# Shaping a minibinder against a MarR family regulator

The target is a MarR family winged helix-turn-helix transcriptional regulator from Frisingicoccus sp., possibly a single domain of it.

Target sequence: MENHSFLIYGKHFRQFYHQEFQTLCAEYALSQLEIDILLFLKNNPSFNTARDICLMRGFAKSNVSKALETLKAKGYIFSQEDTESRKVHRLFLKQEKEVTIQKFLECQKNCFSVMLEGFSEKELETFRSFMQRVDENMVCRLK

Starting minibinder, 72 residues: GFTQEDLQEVIRSFDALEESGKGSFPQYYAVAKRGGQIYAETDVSKLPPEDRKKLEELKDLNNFFSLLVDYL

Predicted starting complex, target first:
């Protein structure tokens, strides 16, 4: 159990998170990536392009493209050309799937509740502040 | 897009953190965020296996941090 690297935490998160979604993936015949995309759109409605999904979650473009096709065919999403740019397609969750997507959202919330068990409110506020401070330092240097 | 130089810069940053053995949370957070963005727009099948592994590790860490930030 060493060490100084935070990289193992990403691996442990992926393993735990995927484990917790296994039953839902099987029940709804969706991949983890497909559920990840639905939750991204639910949680980030103003960032609703394929490019947004790829860049903000670090998903590979080809995998996202295939997942979006599947989600459209299964009736989870639809796309529309942006009103200001015909090259941009915006993605929207279908209302008929709202109850199902809420189940995925509750699973996600439970994952984080488990991961954050035992933390005080003050500890969580401090952690949020650290992440915000790192982001602010980076943003101040962006062109 | 991202250039070949951008890719090599993030790999060098990864190597520096690992070589130091003392990378901090803010340093890993920044490198992971950058690495995840590059991963999304890079054909990793064309990378040397070691570089691909490094970029995949950064992508996993970025995913963790991104979802945690959204939750908090």
């Amino acid at each position: 159990m060493e060490n100084h690297s935070f990289l193992i935490y990403g691996k442990h998160f992926r393993q735990f998170y995927h484990q917790e979604f296994q039953t839902l993936c099987a029940e709804y015949a969706l991949s983890q990536l497909e559920i990840d995309i639905l939750l991204f759109l639910k949680n980030n409605p103003s960032f609703n392009t394929a490019r947004d999904i790829c860049l903000m979650r670090g998903f590979a473009k080809s995998n996202v493209s295939k997942a979006l096709e599947t989600l459209k065919a299964k009736g989870y999403i639809f796309s529309q050309e942006d009103t200001e740019s015909r090259k941009v397609h915006r993605l929207f969750l279908k209302q008929e799937k709202e109850v199902t997507i809420q189940k995925f959202l509750e699973c996600q919330k439970n994952c984080f509740s488990v991961m954050l068990e035992g933390f005080s409110e003050k500890e969580l506020e401090t952690f949020r502040s650290f992440m915000q401070r790192v982001d602010e330092n980076m943003v101040c240097r962006l062109k | 897009g991202f250039t070949q130089e951008d890719l090599q810069e993030v790999i060098r940053s990864f190597d520096a953190l690992e070589e130091s053995g003392k990378g901090s949370f803010p340093q890993y957070y920044a490198v992971a965020k950058r690495g995840g963005q590059i991963y999304a727009e890079t054909d990793v099948s064309k990378l040397p296996p070691e570089d691909r592994k490094k970029l995949e590790e950064l992508k996993d860490l970025n995913n963790f941090f991104s979802l945690l930030v959204d939750y908090l």

The site has a hydrophobic part, where target Phe6, Leu7 and Phe13 join Phe112, Phe127 and Met131, and a more polar part running from target Arg51 into the loop around Gly58. The binder meets it with three helices. Helix 1 lies by the target's N-terminal segment, while helices 2 and 3 reach both parts.

All structures and outcomes here are computed predictions of interface quality, untested by experiment. Each design is built on the best one so far, called the baseline, and its changes carry forward only if it scores above that baseline.

## Around the target's Gly58 loop and along binder helix 2

Lys59Ala shortens a residue of binder helix 3 that rests against target Gly58. The design scores above the starting sequence and becomes the baseline. Ala59 only grazes target Arg57 and Gly58, but hydrogen bonds appear further along: from binder Ser66 to target Arg57 and the Met56 backbone, and from binder Asp70 to target Asn44. Removing a long, positive side chain near Arg57 may let the helix settle better.

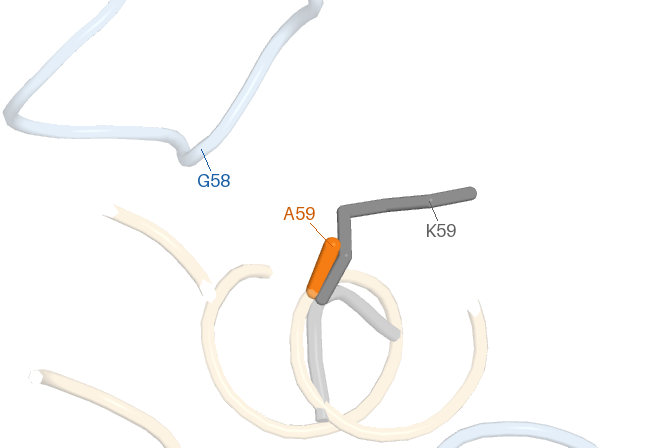
Lys59Ala beside target Gly58, with the old side chain in gray, the new one in orange and the target in blue. Dashes in these pictures mark polar contacts in a single prediction; the text goes by what most predictions agree on, which may be fewer bonds.

On binder helix 2, Tyr29Trp enlarges a ring that covers target Met131, Val134 and Met138. The result is about level with the baseline, so Tyr29 stays. Tryptophan keeps only Met131, and gains elsewhere, including a hydrogen bond from binder Glu18 to the target Phe6 backbone, may offset the loss.

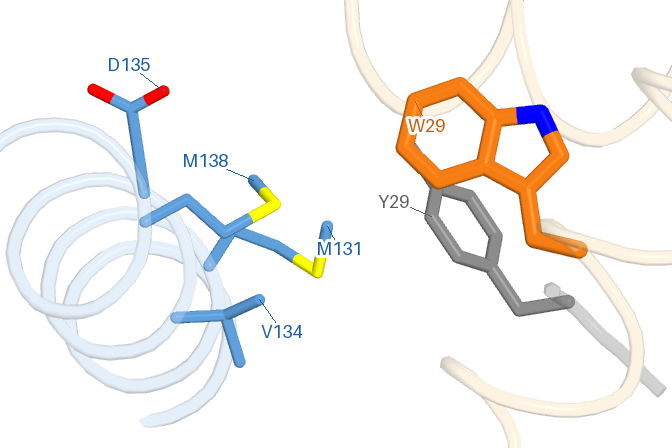
Tyr29Trp with target Met131, Val134, Asp135 and Met138.

Binder Glu41, also on helix 2, forms a salt bridge with target Arg51 and touches Leu55. With Glu41Val, the design scores far below the baseline. The binder can no longer be placed reliably on the target, which suggests that a short, uncharged side chain cannot stand in for the charge pair.

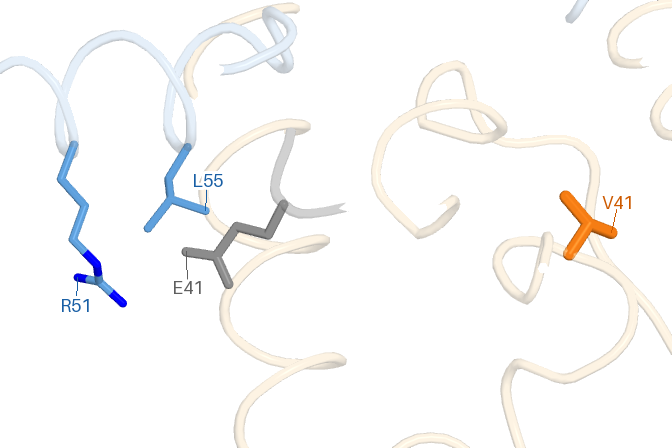
Glu41Val laid onto the baseline pose, with target Arg51 and Leu55.

The next design pairs Gly21Tyr, in a binder loop with no stable target contact, with Ala40Glu on helix 2. Ala40 sits against target Cys54, Leu55 and Gly58 and shares a backbone hydrogen bond with Lys61. Together the changes score far below the baseline. Tyr21 merely brushes the target's N-terminus. Glu40 keeps alanine's contacts and also leans on Lys61, but binder Glu41 loses target Arg51 and Leu55, and binder Ser66 loses its bond to Arg57. Crowding at position 40 is plausible, though neither change is tested alone.

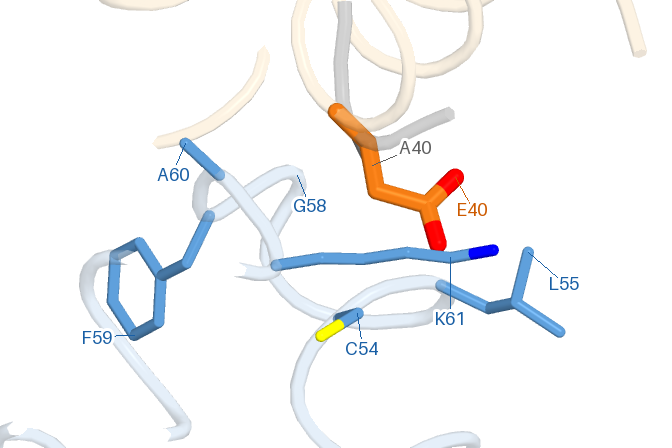
Ala40Glu with target Cys54, Leu55 and Gly58 through Lys61.

## Beside target Ser5 and Phe6

Phe65Met alters a residue of binder helix 3 that has no consistent target contact in the baseline. This design scores above the baseline and replaces it. Met65 reaches target Phe6, and binder Glu18 gains a hydrogen bond to that residue's backbone. The flexible side chain probably fits here better than a rigid ring, although some polar contacts disappear, including the salt bridge from binder Lys33 to target Asp135.

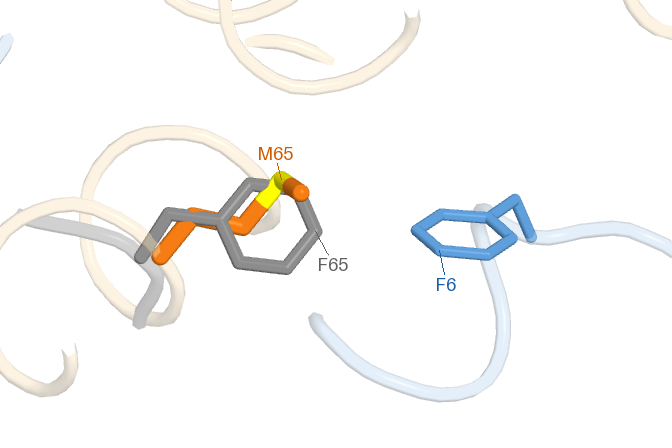
Phe65Met next to target Phe6.

Glu18Met replaces the helix 1 glutamate that lies against target Ser5 and hydrogen bonds to both Ser5 and the Phe6 backbone. The design falls far below the baseline. Met18 touches target Leu7 instead, while binder Glu57 loses Leu7 and binder Met65 loses Phe6. The carboxylate's hydrogen bonds, which methionine cannot reproduce, likely keep this target segment aligned with the binder.

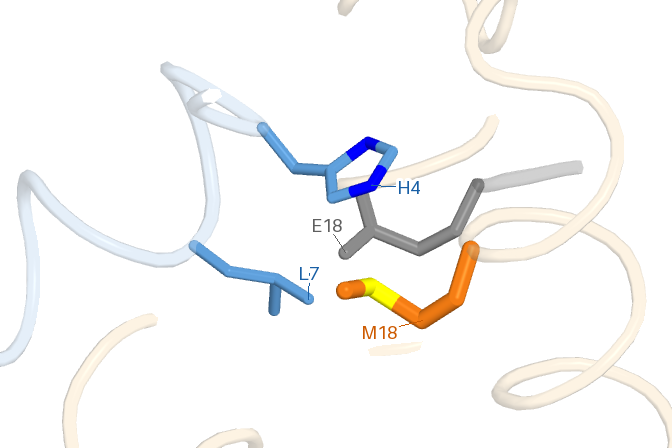
Glu18Met with target His4 and Leu7, the old binder laid onto the new pose.

## The contact with target Cys54

Ala40Ser adds a hydroxyl to the binder alanine, which now touches target Cys54 and Gly58. It scores about the same as the baseline, and alanine is retained. Serine preserves both contacts and shows the backbone hydrogen bond with target Lys61, so the space seems to accept another small residue.

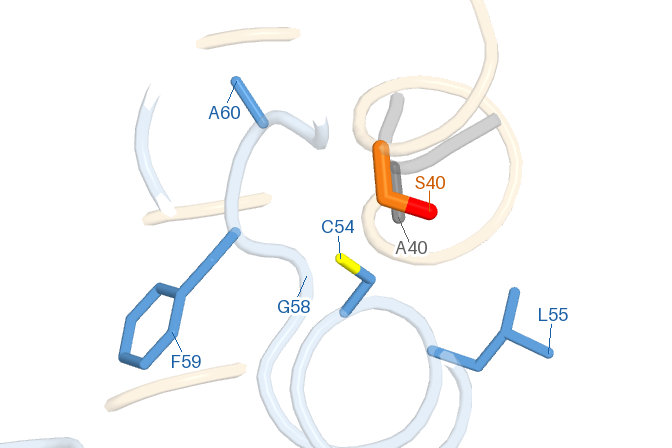
Ala40Ser among target Cys54, Leu55, Gly58, Phe59 and Ala60.

Ala40Pro puts a ring at the same contact with target Cys54 and Gly58. This scores far below the baseline. Proline keeps those neighbours and adds target Phe59, yet binder Glu18 loses its bond to the Phe6 backbone and binder Leu61 loses Leu7. Proline restricts the backbone and lacks an amide hydrogen, so it may distort helix 2 and shift the binder.

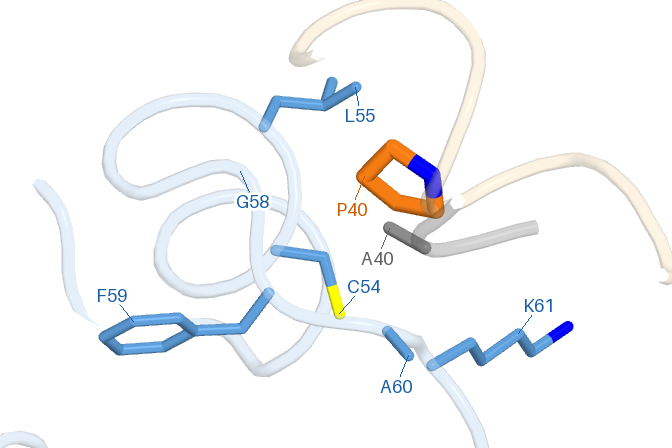
Ala40Pro with target Cys54, Leu55 and Gly58 through Lys61.

## Around target Leu7

Glu57Ala trims a side chain of binder helix 3 that lies along target Leu7. The design scores below the baseline. Alanine scarcely reaches Leu7, and binder Glu18 and Met65 both lose their contacts with target Phe6. Glutamate's methylene groups probably supply useful packing, as the stem of a charged residue often does.

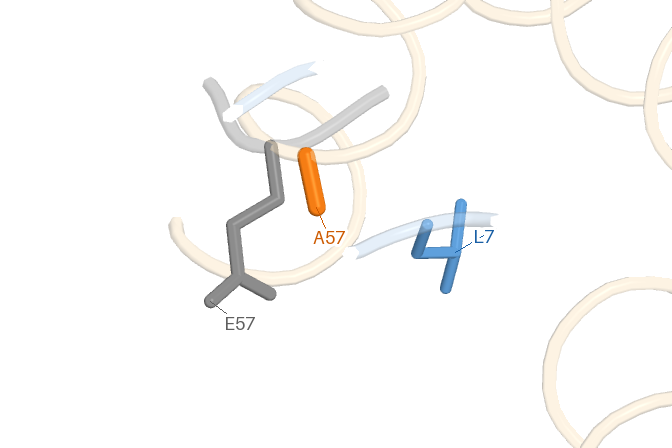
Glu57Ala beside target Leu7.

Its neighbour in the binder, Leu58, only skims target Leu7. Leu58Phe leaves the design roughly even with the baseline and is not kept. The ring makes fuller contact with Leu7, and binder Phe14 picks up target Phe6. The contacts do not explain why this brings no benefit.

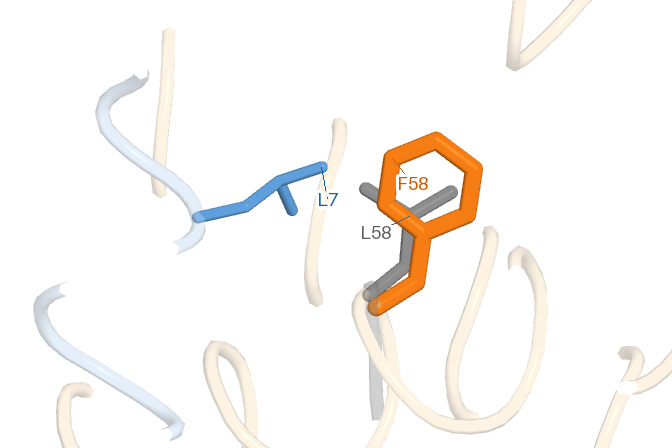
Leu58Phe beside target Leu7.

## The hydrophobic face and the neighbouring loop

Binder Leu67 on helix 3 sits among target Phe13, Arg57 and Phe112. Changing it, as Leu67Phe, puts the design far below the baseline. The ring keeps those partners and adds target Tyr17 and Asp36, and new hydrogen bonds form nearby, while binder Ala40 loses Gly58. The ring may be too bulky for this partly polar spot; a wider set of contacts need not mean a better fit.

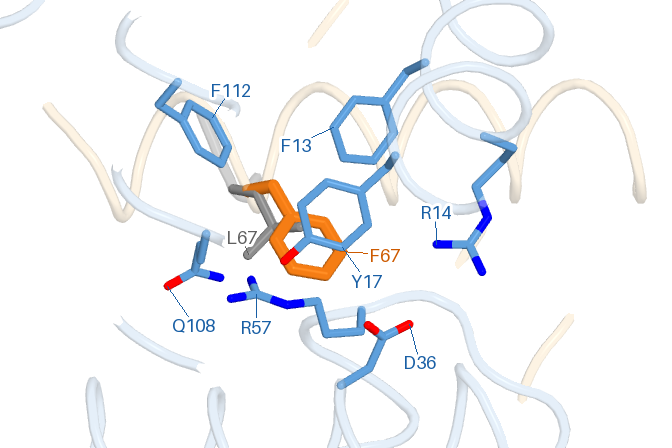
Leu67Phe with target residues including Phe13, Tyr17, Asp36, Arg57 and Phe112.

Tyr39Asn removes a ring on binder helix 2 that rests on target Ala60. The design scores far below the baseline, and the prediction finds no dependable binding arrangement. Asparagine is presumably too short and polar to support the target loop as tyrosine does, though an effect on the binder's own fold is also possible.

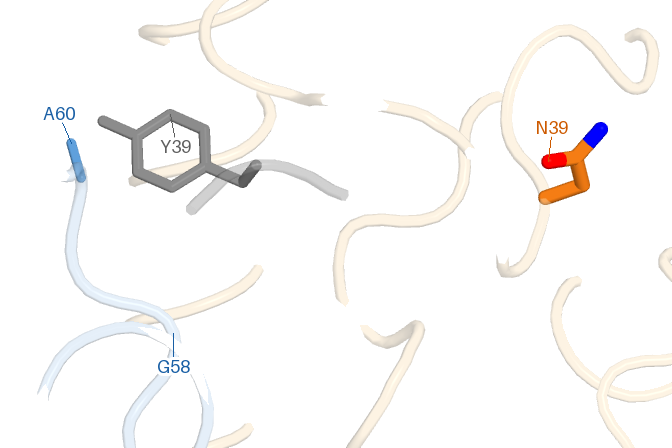
Tyr39Asn laid onto the baseline pose, with target Gly58 and Ala60.

Phe64Trp enlarges the binder's helix 3 ring that contacts target Tyr9, Phe13 and Met115. It comes in below the baseline. Tryptophan keeps Tyr9 and Phe13 but trades Met115 for Phe6 and Gly10, while binder Asp60 loses Gly10 and binder Glu18 loses its backbone partner. The larger ring appears to displace nearby interactions.

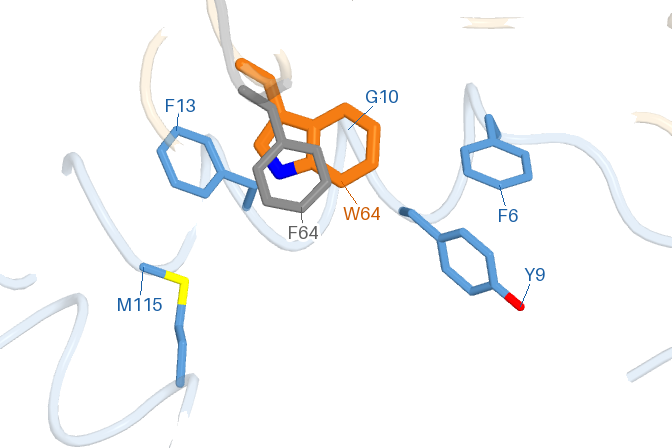
Phe64Trp among target Phe6, Tyr9, Gly10, Phe13 and Met115.

Tyr28His and Leu61Met come together. Binder Tyr28, on helix 2, touches target Phe6, and binder Leu61, on helix 3, touches Phe6 and Leu7. The pair scores far below the baseline, leaving the binder's position uncertain. Disrupted packing around Phe6 is a reasonable guess, but the effects of the two changes cannot be separated.

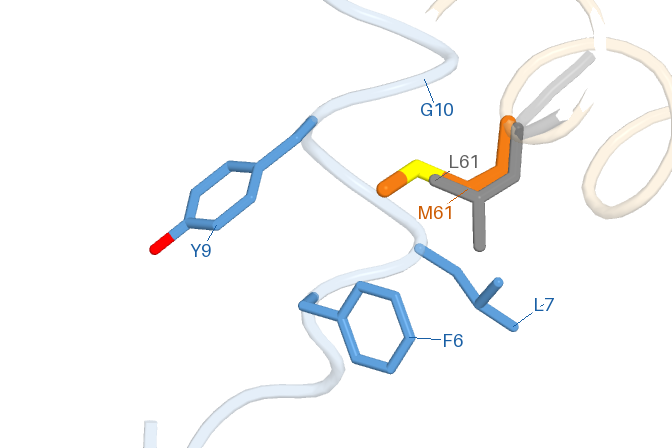
Leu61Met with target Phe6, Leu7, Tyr9 and Gly10.

Leu68Met swaps a branched side chain on binder helix 3, in contact with target Phe112 and Phe127, for an unbranched one. The outcome is essentially a tie, so Leu68 remains. Methionine holds only Phe112, which binder Leu67 now loses. This part of the interface seems to tolerate some loosening.

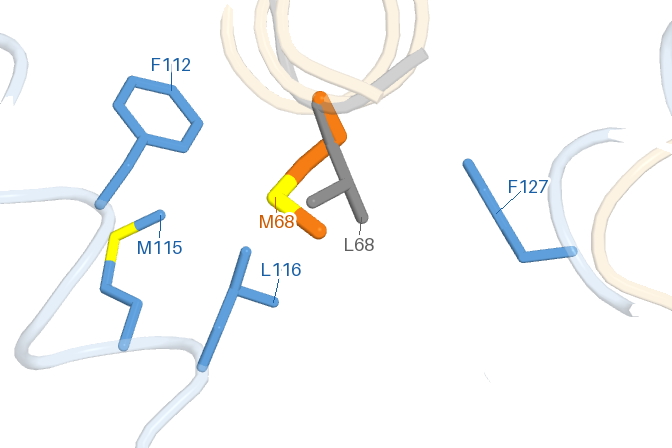
Leu68Met with target Phe112, Met115, Leu116 and Phe127.

Another design combines Ile11Phe, at a binder helix 1 position with no lasting target contact, and Leu67Thr, where leucine meets target Phe13, Arg57 and Phe112. It scores above the baseline, and both changes are kept. Thr67 still touches both target rings and now hydrogen bonds to Arg57. Binder Ser66 regains its bond to the Met56 backbone, and binder Leu58 and Asn63 settle against target Leu7 and Phe59, respectively. Threonine's methyl and hydroxyl plausibly suit this mixed surface. Phe11 still makes no consistent target contact but could act through the binder's fold, so neither change earns the credit alone.

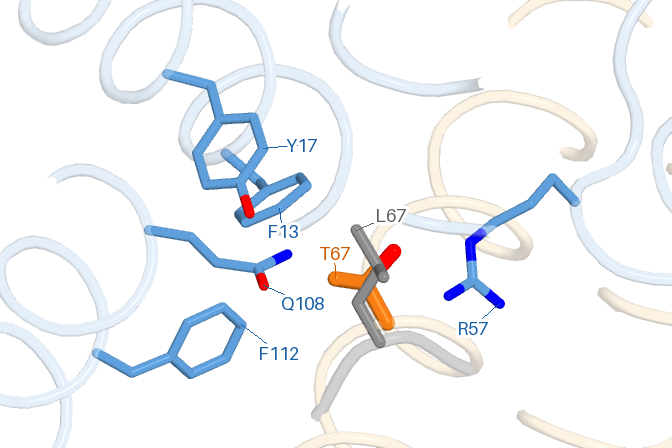
Leu67Thr with target Phe13, Tyr17, Arg57, Gln108 and Phe112.

## The whole interface

The best design carries Ile11Phe, Lys59Ala, Phe65Met and Leu67Thr. It scores far above the start, and its interface is predicted with confidence.

Final sequence: GFTQEDLQEVFRSFDALEESGKGSFPQYYAVAKRGGQIYAETDVSKLPPEDRKKLEELADLNNFMSTLVDYL

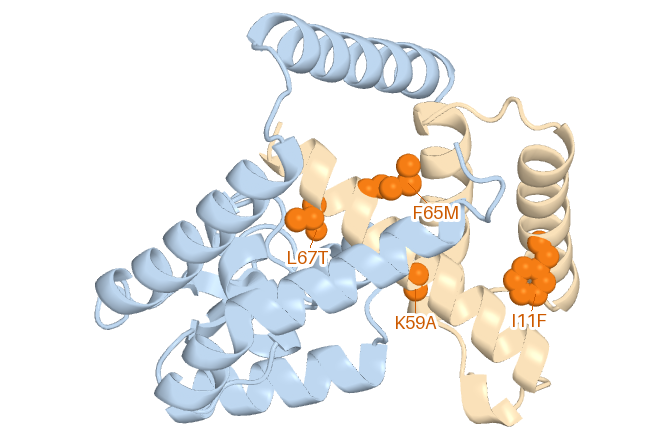
The final complex, with the target in pale blue, the binder in pale orange and side chains that differ from the start as orange spheres.

The predictions favor a binder that covers the target's hydrophobic face and holds its edges with polar contacts. Those contacts include binder Glu18, hydrogen bonded to target Ser5 and the Phe6 backbone, and binder Glu41, paired with target Arg51. Around target Phe6 and Leu7, the favored binder residues are a flexible Met65, a long Glu57, and Tyr28 with Leu61, which are tested only as a pair. Binder Phe64 suits target Tyr9, Phe13 and Met115.

Along the target's Arg57 to Lys61 stretch, the predictions prefer tyrosine at binder position 39, alanine or serine at 40, and alanine over lysine at 59. A small hydrogen-bonding threonine at 67 is favored, at least alongside Phe11. Binder positions 29, 58 and 68 accept the conservative changes tried, without gain. The predictions disfavor hydrophobic replacements for Glu18 or Glu41, proline at 40, shorter side chains at 39 or 57, and added bulk at 64 or 67.